The target is a JAB domain-containing protein from Thermaceae, and the binder is a nanobody. The site combines a helical surface, bearing leucines and charged side chains, with a neighbouring strand and loops.

Target sequence: MRLCVRKGAWRAMWDDARARAPEEAVGLLVGRRGCAEAAWPLANASPHPLVHYFADPGELLQALRRADAEGLEVLALYHSHPAGRPRPSERDRAEASWRVPYVILGLPEGRARAYLLPEGEEVEIRVEP

Starting nanobody: EVQLLESGGGEVQPGGSLRLSCAASGFTLSDYIMSWYRQAPGKQREWVSIIMYYGKTFYAESVKGRFTISRDNAKNTLYLQMSSLRAEDTAVYYCARFGVPSPGGDPDSSRTYWGQGTLVTVKP

Modelled complex:
């Protein structure tokens, strides 16, 4: 499996993650025809946002309703590791509940990688213009 | 055809309990994010509870500790157990299916579906 992301969405996702550092960012990658066209930030409702993410359930449902209304697919969930590697933590694996790829942004390395969780299979990311 | 049919609403005294049911057809309930919403007169429809397809649950702060979402996968049915009911819980309650695409999934899997609603009235 591959994850397609338009450059504009890729940049928006990174901008969000950097803007929210040192807190973990969380959000959705949404688009049409299997390619993410936008990044939609979600509030991190974790009581420990420096080391944990938890997408606000209300904002999540509103985003899913919006995606349906606009004819957009949810293609990935993203979150950041402001002080860590772009790899799933033990908590990321234990708390995984999505069937789409998890894009993890490791801010120190400046790299993002995608995984199917909890299994941990890496998904190739293709950034397209 | 996706259908969601709520039942179990009615009148109840403050402090009472009700169990709402949502019979799902046309899809496998455990493959999707399922939710209960409610709409009180003159207010916007608001989420009450969520169950993720892997079974993790979440609650709006106003109902936490009083309401429990659950499902019976064999019956393809979603439930909301409500207890310690208050006048402010009076609303039409809706079952909803939210789309979460899976690899190779049907485009219809991204659609949001709503039931017709069931009225819960908590007497003043």

All structures and binding outcomes here are computed predictions, not laboratory measurements. Residues are numbered sequentially along each chain, without antibody conventions, and every swap is in the binder.

Step 1, p.Thr112Asp, is predicted to destabilize the complex greatly relative to the start, which remains the running best. Thr112, in the CDR3 loop, makes a backbone hydrogen bond to target Asp68. Aspartate would put a second negative charge there, so repulsion is plausible, although the variant cannot be placed reliably on the target.

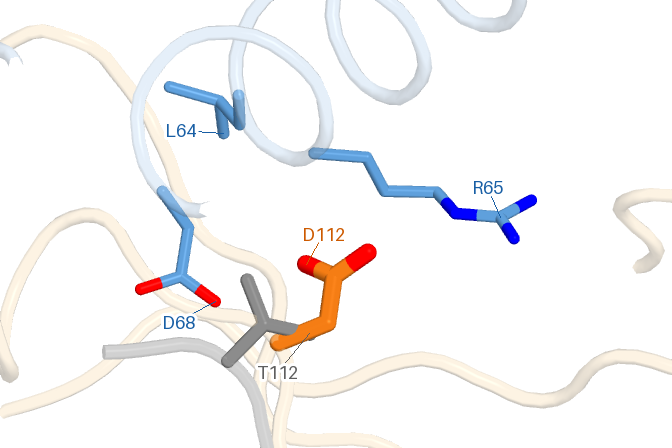
The p.Thr112Asp swap is overlaid on the earlier pose, with the old side chain gray, the new one orange, and target Leu64, Arg65 and Asp68 blue. Each close-up shows one of several predicted models, with close polar atoms joined by dashes; the text goes by what most predictions agree on, which may be fewer bonds.

In step 2, p.Arg111Tyr, predicted binding is reduced. Arg111 of CDR3 forms a salt bridge with target Asp68, which neutral tyrosine cannot reproduce. That loss may explain the result, but the new binding geometry is uncertain.

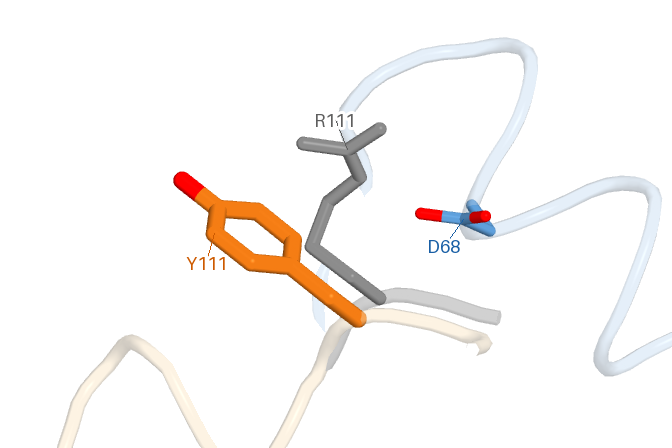
The p.Arg111Tyr swap is shown beside target Asp68.

Step 3, p.Gly99Val + p.Thr112Asp, comes out behind in the prediction. Gly99 of CDR3 only grazes target Leu64; valine adds bulk there, while aspartate again brings negative charge toward target Asp68. Without a dependable pose, the contacts cannot explain why the setback is smaller than with p.Thr112Asp alone.

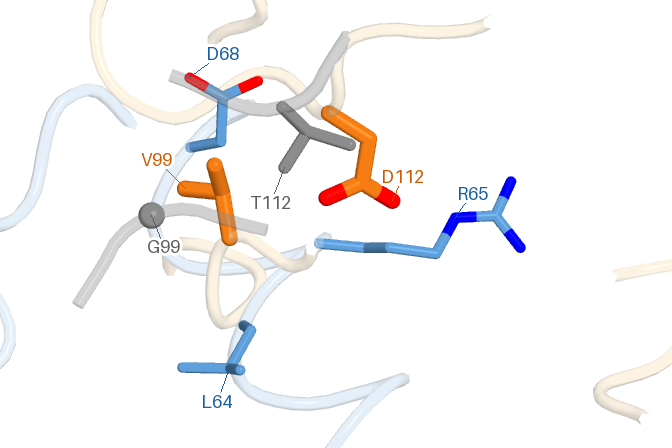
The p.Gly99Val + p.Thr112Asp pair is overlaid on the earlier pose near target Leu64, Arg65 and Asp68.

With p.Phe98Trp in step 4, the modelled interface deteriorates sharply. Phe98 of CDR3 rests against Leu61, Leu64 and Arg65 on the target helix, where a nonpolar ring suits the leucines. The larger tryptophan probably fits this space poorly, though its placement is unresolved.

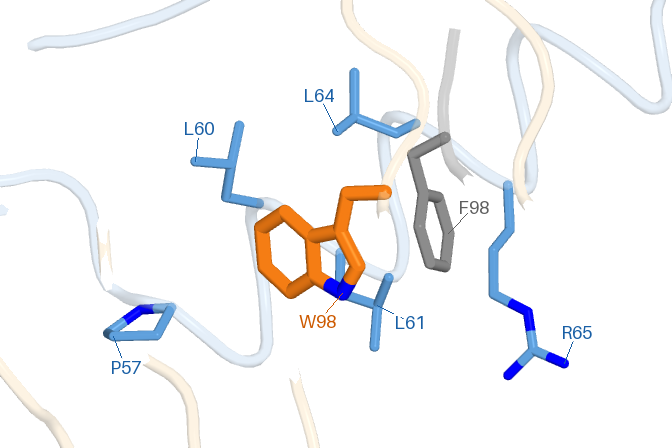
The p.Phe98Trp swap is shown with target Pro57, Leu60, Leu61, Leu64 and Arg65.

Step 5, p.Phe98Arg + p.Thr112Asp, makes the modelled interaction far weaker. It replaces the ring facing the target leucines with a charged chain and repeats the aspartate near target Asp68. No reliable pose emerges, and since p.Thr112Asp is damaging alone, the arginine's share is unknown.

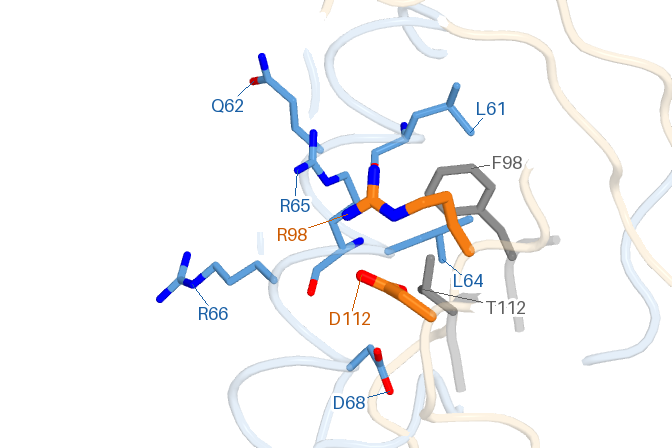
The p.Phe98Arg + p.Thr112Asp pair is overlaid on the earlier pose near target Leu61, Leu64, Arg65 and Asp68.

In step 6, p.Met52Thr + p.Phe98Tyr, predicted binding is greatly reduced. Met52 of CDR2 has no persistent target partner, whereas binder Phe98 lies against the helix. Burying a tyrosine hydroxyl among leucines could be costly, but the pose is uncertain and neither swap is isolated.

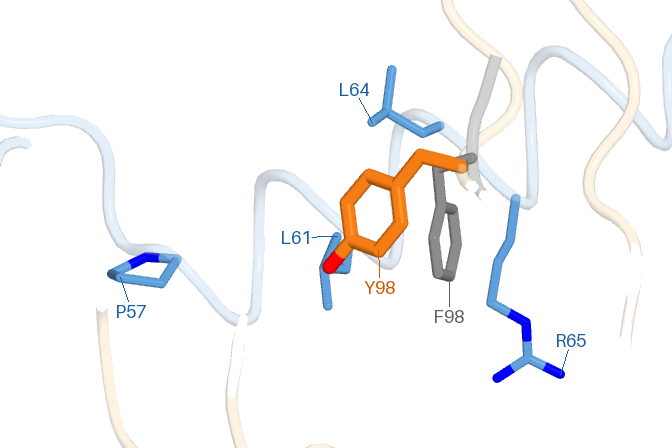
The p.Phe98Tyr swap is overlaid on the earlier pose near target Pro57, Leu61, Leu64 and Arg65.

Step 7, p.Tyr53Pro + p.Lys56Arg, is predicted to stabilize the complex. In CDR2, Tyr53 touches target Ser97 and hydrogen bonds to the backbone of Ser97 and Trp98, while proline only brushes target Ser97 and Arg99. Binder Lys56 has no lasting contact, but arginine lies against target Glu95 and forms a salt bridge with it. Its longer reach may outweigh the lost hydrogen bonds, although proline could also help by stiffening the loop. Both swaps enter the running best.

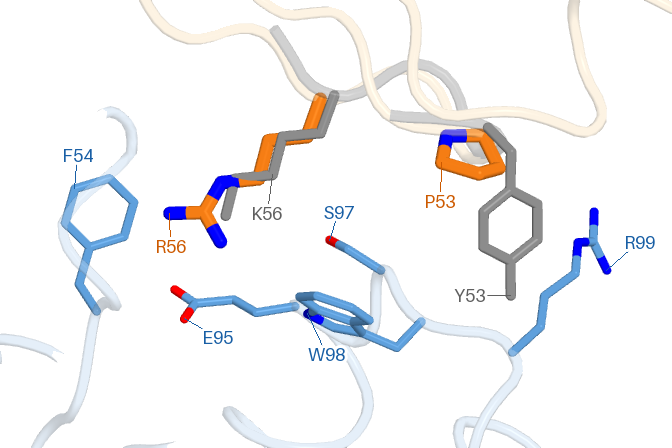
The p.Tyr53Pro + p.Lys56Arg pair is shown with target Phe54, Glu95, Ser97, Trp98 and Arg99.

Step 8, p.Ser110Asn + p.Thr112Arg, falls far behind this running best in the prediction. Ser110 of CDR3 skims target Asp68, while binder Thr112 sits against it and supplies the backbone hydrogen bond. Arginine might seem a natural partner for aspartate, yet the variant has no trustworthy pose, suggesting that fit matters here as well as charge.

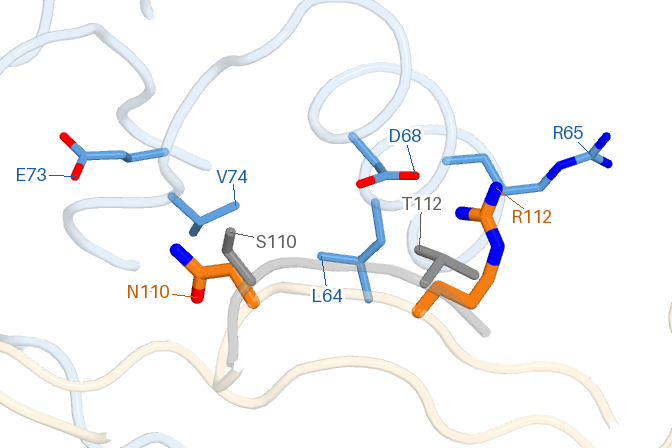
The p.Ser110Asn + p.Thr112Arg pair is shown with target Leu64, Arg65, Asp68, Glu73 and Val74.

With p.Phe98Tyr + p.Arg111Asn in step 9, the modelled interaction gets much weaker. Binder Arg111 now makes only glancing contact with target Asp68, while Phe98 still covers the target helix. The new contacts are uncertain, but both pairs containing p.Phe98Tyr fare badly, casting suspicion on the hydroxyl.

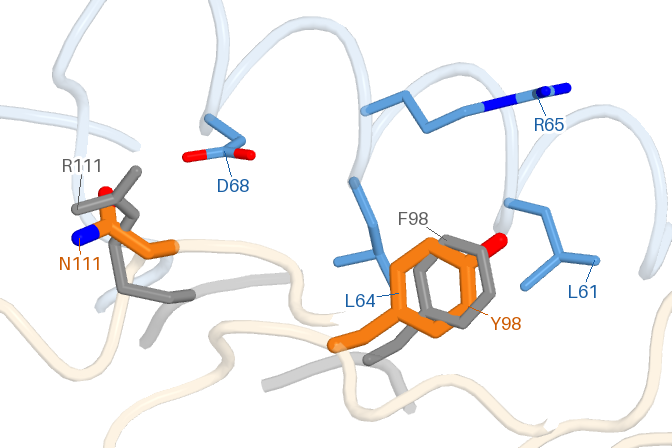
The p.Phe98Tyr + p.Arg111Asn pair is shown with target Leu61, Leu64, Arg65 and Asp68.

In step 10, p.Pro101Gly, the modelled interface improves. Pro101 of CDR3 leans on Val74 in the target strand, whereas glycine forms a backbone-to-backbone hydrogen bond with that residue. Glycine has the amide hydrogen that proline lacks, and far more conformational freedom; either could help the loop meet the strand. The swap is carried forward.

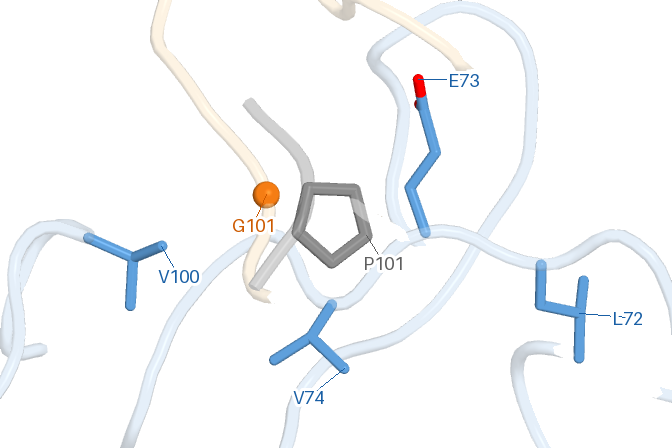
The p.Pro101Gly swap is shown with target Leu72, Glu73, Val74 and Val100.

Step 11, p.Phe58Tyr + p.Gly101Pro, is predicted to destabilize the complex. At CDR2 position 58, either ring contacts target Phe54 and Pro57. The restored proline touches target Glu73, Val74 and Val100 but forfeits the backbone hydrogen bond. Given step 10, that loss is the likelier cause.

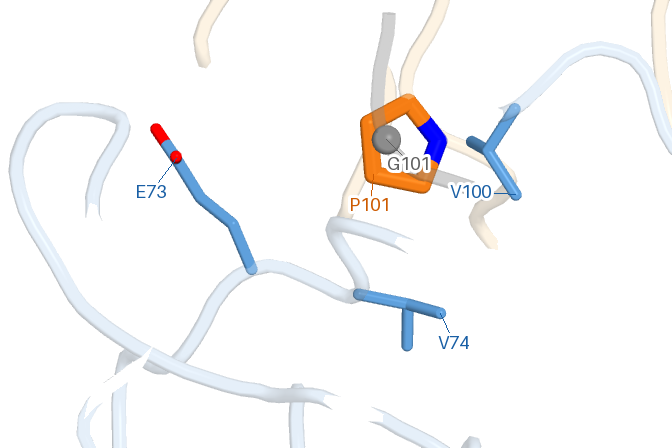
The p.Gly101Pro swap is shown with target Glu73, Val74 and Val100.

For step 12, p.Asp106His + p.Thr112Arg, predicted binding is sharply reduced. Asp106 of CDR3 scarcely reaches target Glu73, whereas binder Thr112 is closely engaged with target Asp68. The variant cannot be positioned with confidence, but as in step 8, arginine may be too large for threonine's place.

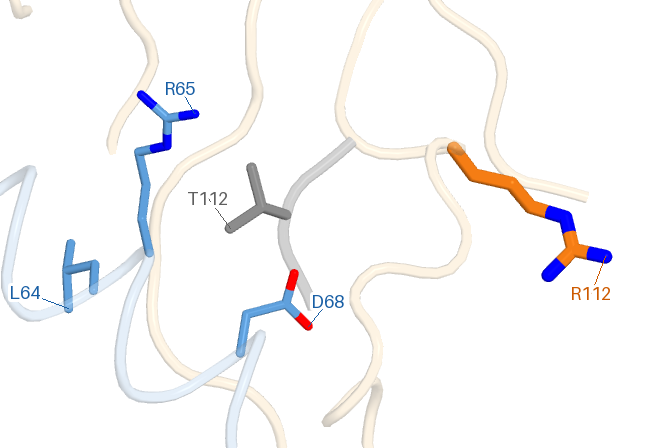
The p.Thr112Arg swap is overlaid on the earlier pose near target Leu64, Arg65 and Asp68.

Step 13, p.Val100Ile, leaves predicted binding essentially unchanged. Both branched, nonpolar side chains at this CDR3 position lie against target Trp98. The extra carbon finds no new partner, and the running best keeps valine.

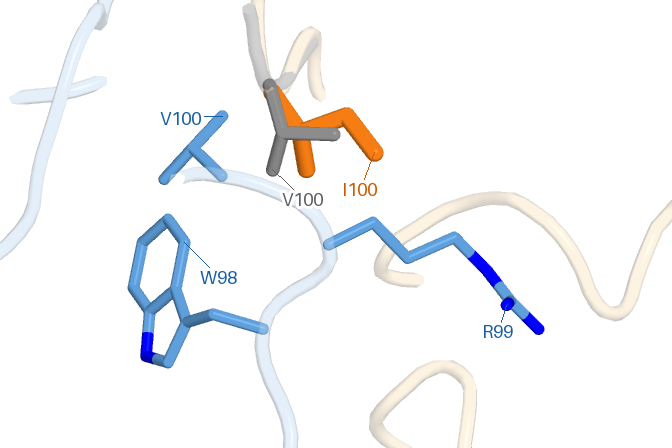
The binder's p.Val100Ile swap is shown with target Trp98, Arg99 and Val100.

With p.Ser30Asp + p.Thr112His in step 14, the modelled interface deteriorates severely. Position 30 in CDR1 keeps its backbone hydrogen bond to target Arg99. Binder His112 touches target Leu64 and Asp68, but trades the hydrogen bond to Asp68 for one to the Leu64 backbone. Contacts gained elsewhere, from binder Arg56 to target Glu95 and from binder Val100 to target Val74 and Val100, evidently do not compensate.

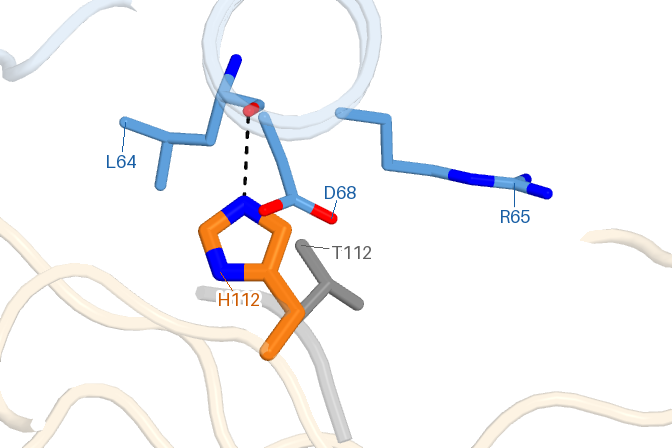
The p.Thr112His swap is shown with target Leu64, Arg65 and Asp68.

Step 15, p.Tyr54Asp + p.Asp106Lys, weakens the modelled interaction. Tyr54 of CDR2 spans target Ser97, Arg99 and Pro118 and hydrogen bonds to Arg99; the shorter aspartate retains only Ser97. At binder position 106, lysine loses the faint contact with target Glu73. Elsewhere, binder Met52 leaves target Trp98, while binder Pro103 meets target Pro101. Losing the broad aromatic ring seems the main cost, though the swaps are not separated.

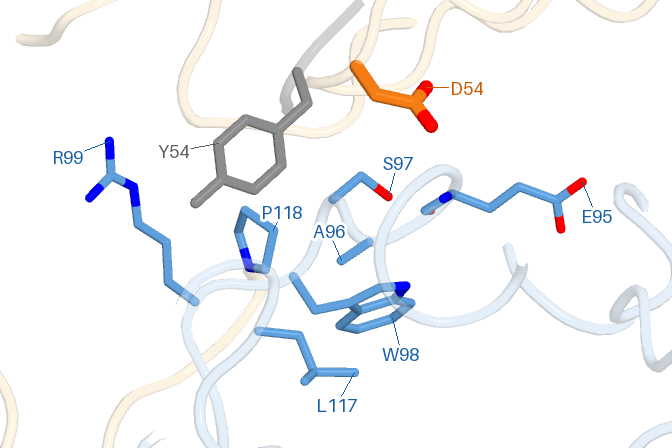
The p.Tyr54Asp swap is shown with target residues including Ser97, Trp98, Arg99 and Pro118.

In step 16, p.Ser30Asp + p.Ser35Thr comes out about level in the prediction and is not retained. Binder Asp30 preserves the backbone bond to target Arg99, and Thr35, also in CDR1, meets target Leu61 more fully than serine does. Binder Arg56 and Val100 gain the same contacts as in step 14. Since Asp30 is tolerated here, His112 probably caused that earlier decline.

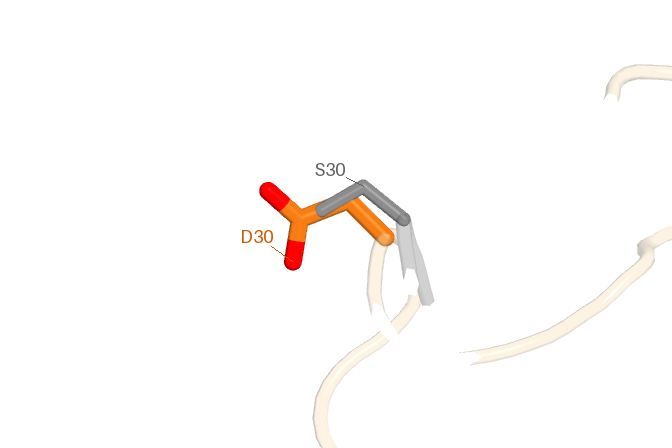
The p.Ser30Asp swap is shown with no target residue close enough to be drawn.

Step 17, p.Met52Phe + p.Pro103Ile, comes out ahead in the prediction. In the running best, Met52 touches target Ser97 and Trp98; phenylalanine keeps both and also reaches Leu60. In CDR3, Pro103 contacts target Met1, whereas isoleucine finds no steady partner. Binder Pro53 now meets target Trp98, and binder Tyr54 gains contact with target Ala96 and a backbone-to-backbone hydrogen bond with Ser97. Binder Asp31 loses its salt bridge to target Arg99, and binder Ile50 its contact with target Pro57. The rigid ring may seat CDR2 more snugly, but the gain belongs to the pair, and both swaps are kept.

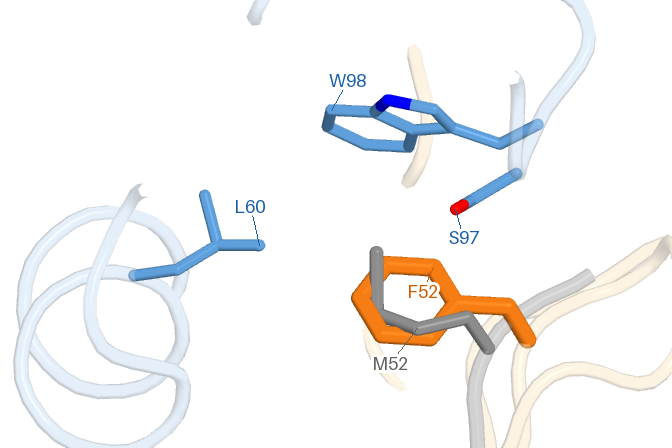
The p.Met52Phe swap is shown with target Leu60, Ser97 and Trp98.

The overall best design therefore carries p.Met52Phe + p.Tyr53Pro + p.Lys56Arg + p.Pro101Gly + p.Pro103Ile, and its predicted binding is greatly improved over the start, with a confidently modelled interface.

Final nanobody: EVQLLESGGGEVQPGGSLRLSCAASGFTLSDYIMSWYRQAPGKQREWVSIIFPYGRTFYAESVKGRFTISRDNAKNTLYLQMSSLRAEDTAVYYCARFGVGSIGGDPDSSRTYWGQGTLVTVKP

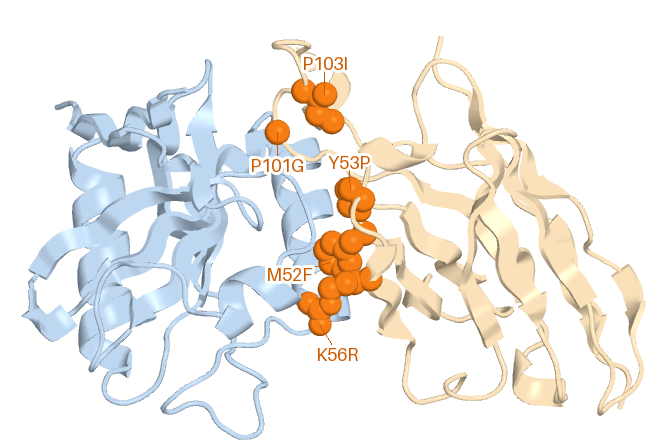
The whole final complex is shown with the target pale blue, the binder pale orange, and side chains that differ from the start as orange spheres.

Along the target helix, the predictions favor nonpolar cover around Leu61, supplied by binder Phe98, Tyr37, Trp47 and Ile50 and flanked by binder Phe58 and Trp114. Beside target Asp68, they favor a salt-bridging arginine at binder position 111 and a compact, neutral threonine at 112.

Around target Ser97 and Trp98, they favor aromatic rings at binder positions 52 and 54, valine or isoleucine at 100, and arginine at 56 reaching toward target Glu95. Binder Pro53 and Ile103 accompany gains without being tested alone. Glycine is preferred to proline at binder position 101, although its bond to target Val74 is not among the final design's steady contacts.

The predictions argue against tryptophan, tyrosine or arginine at binder position 98, against aspartate, arginine or histidine at 112, against tyrosine at 111, and against aspartate at 54, with the caution that several of these appear only in paired swaps.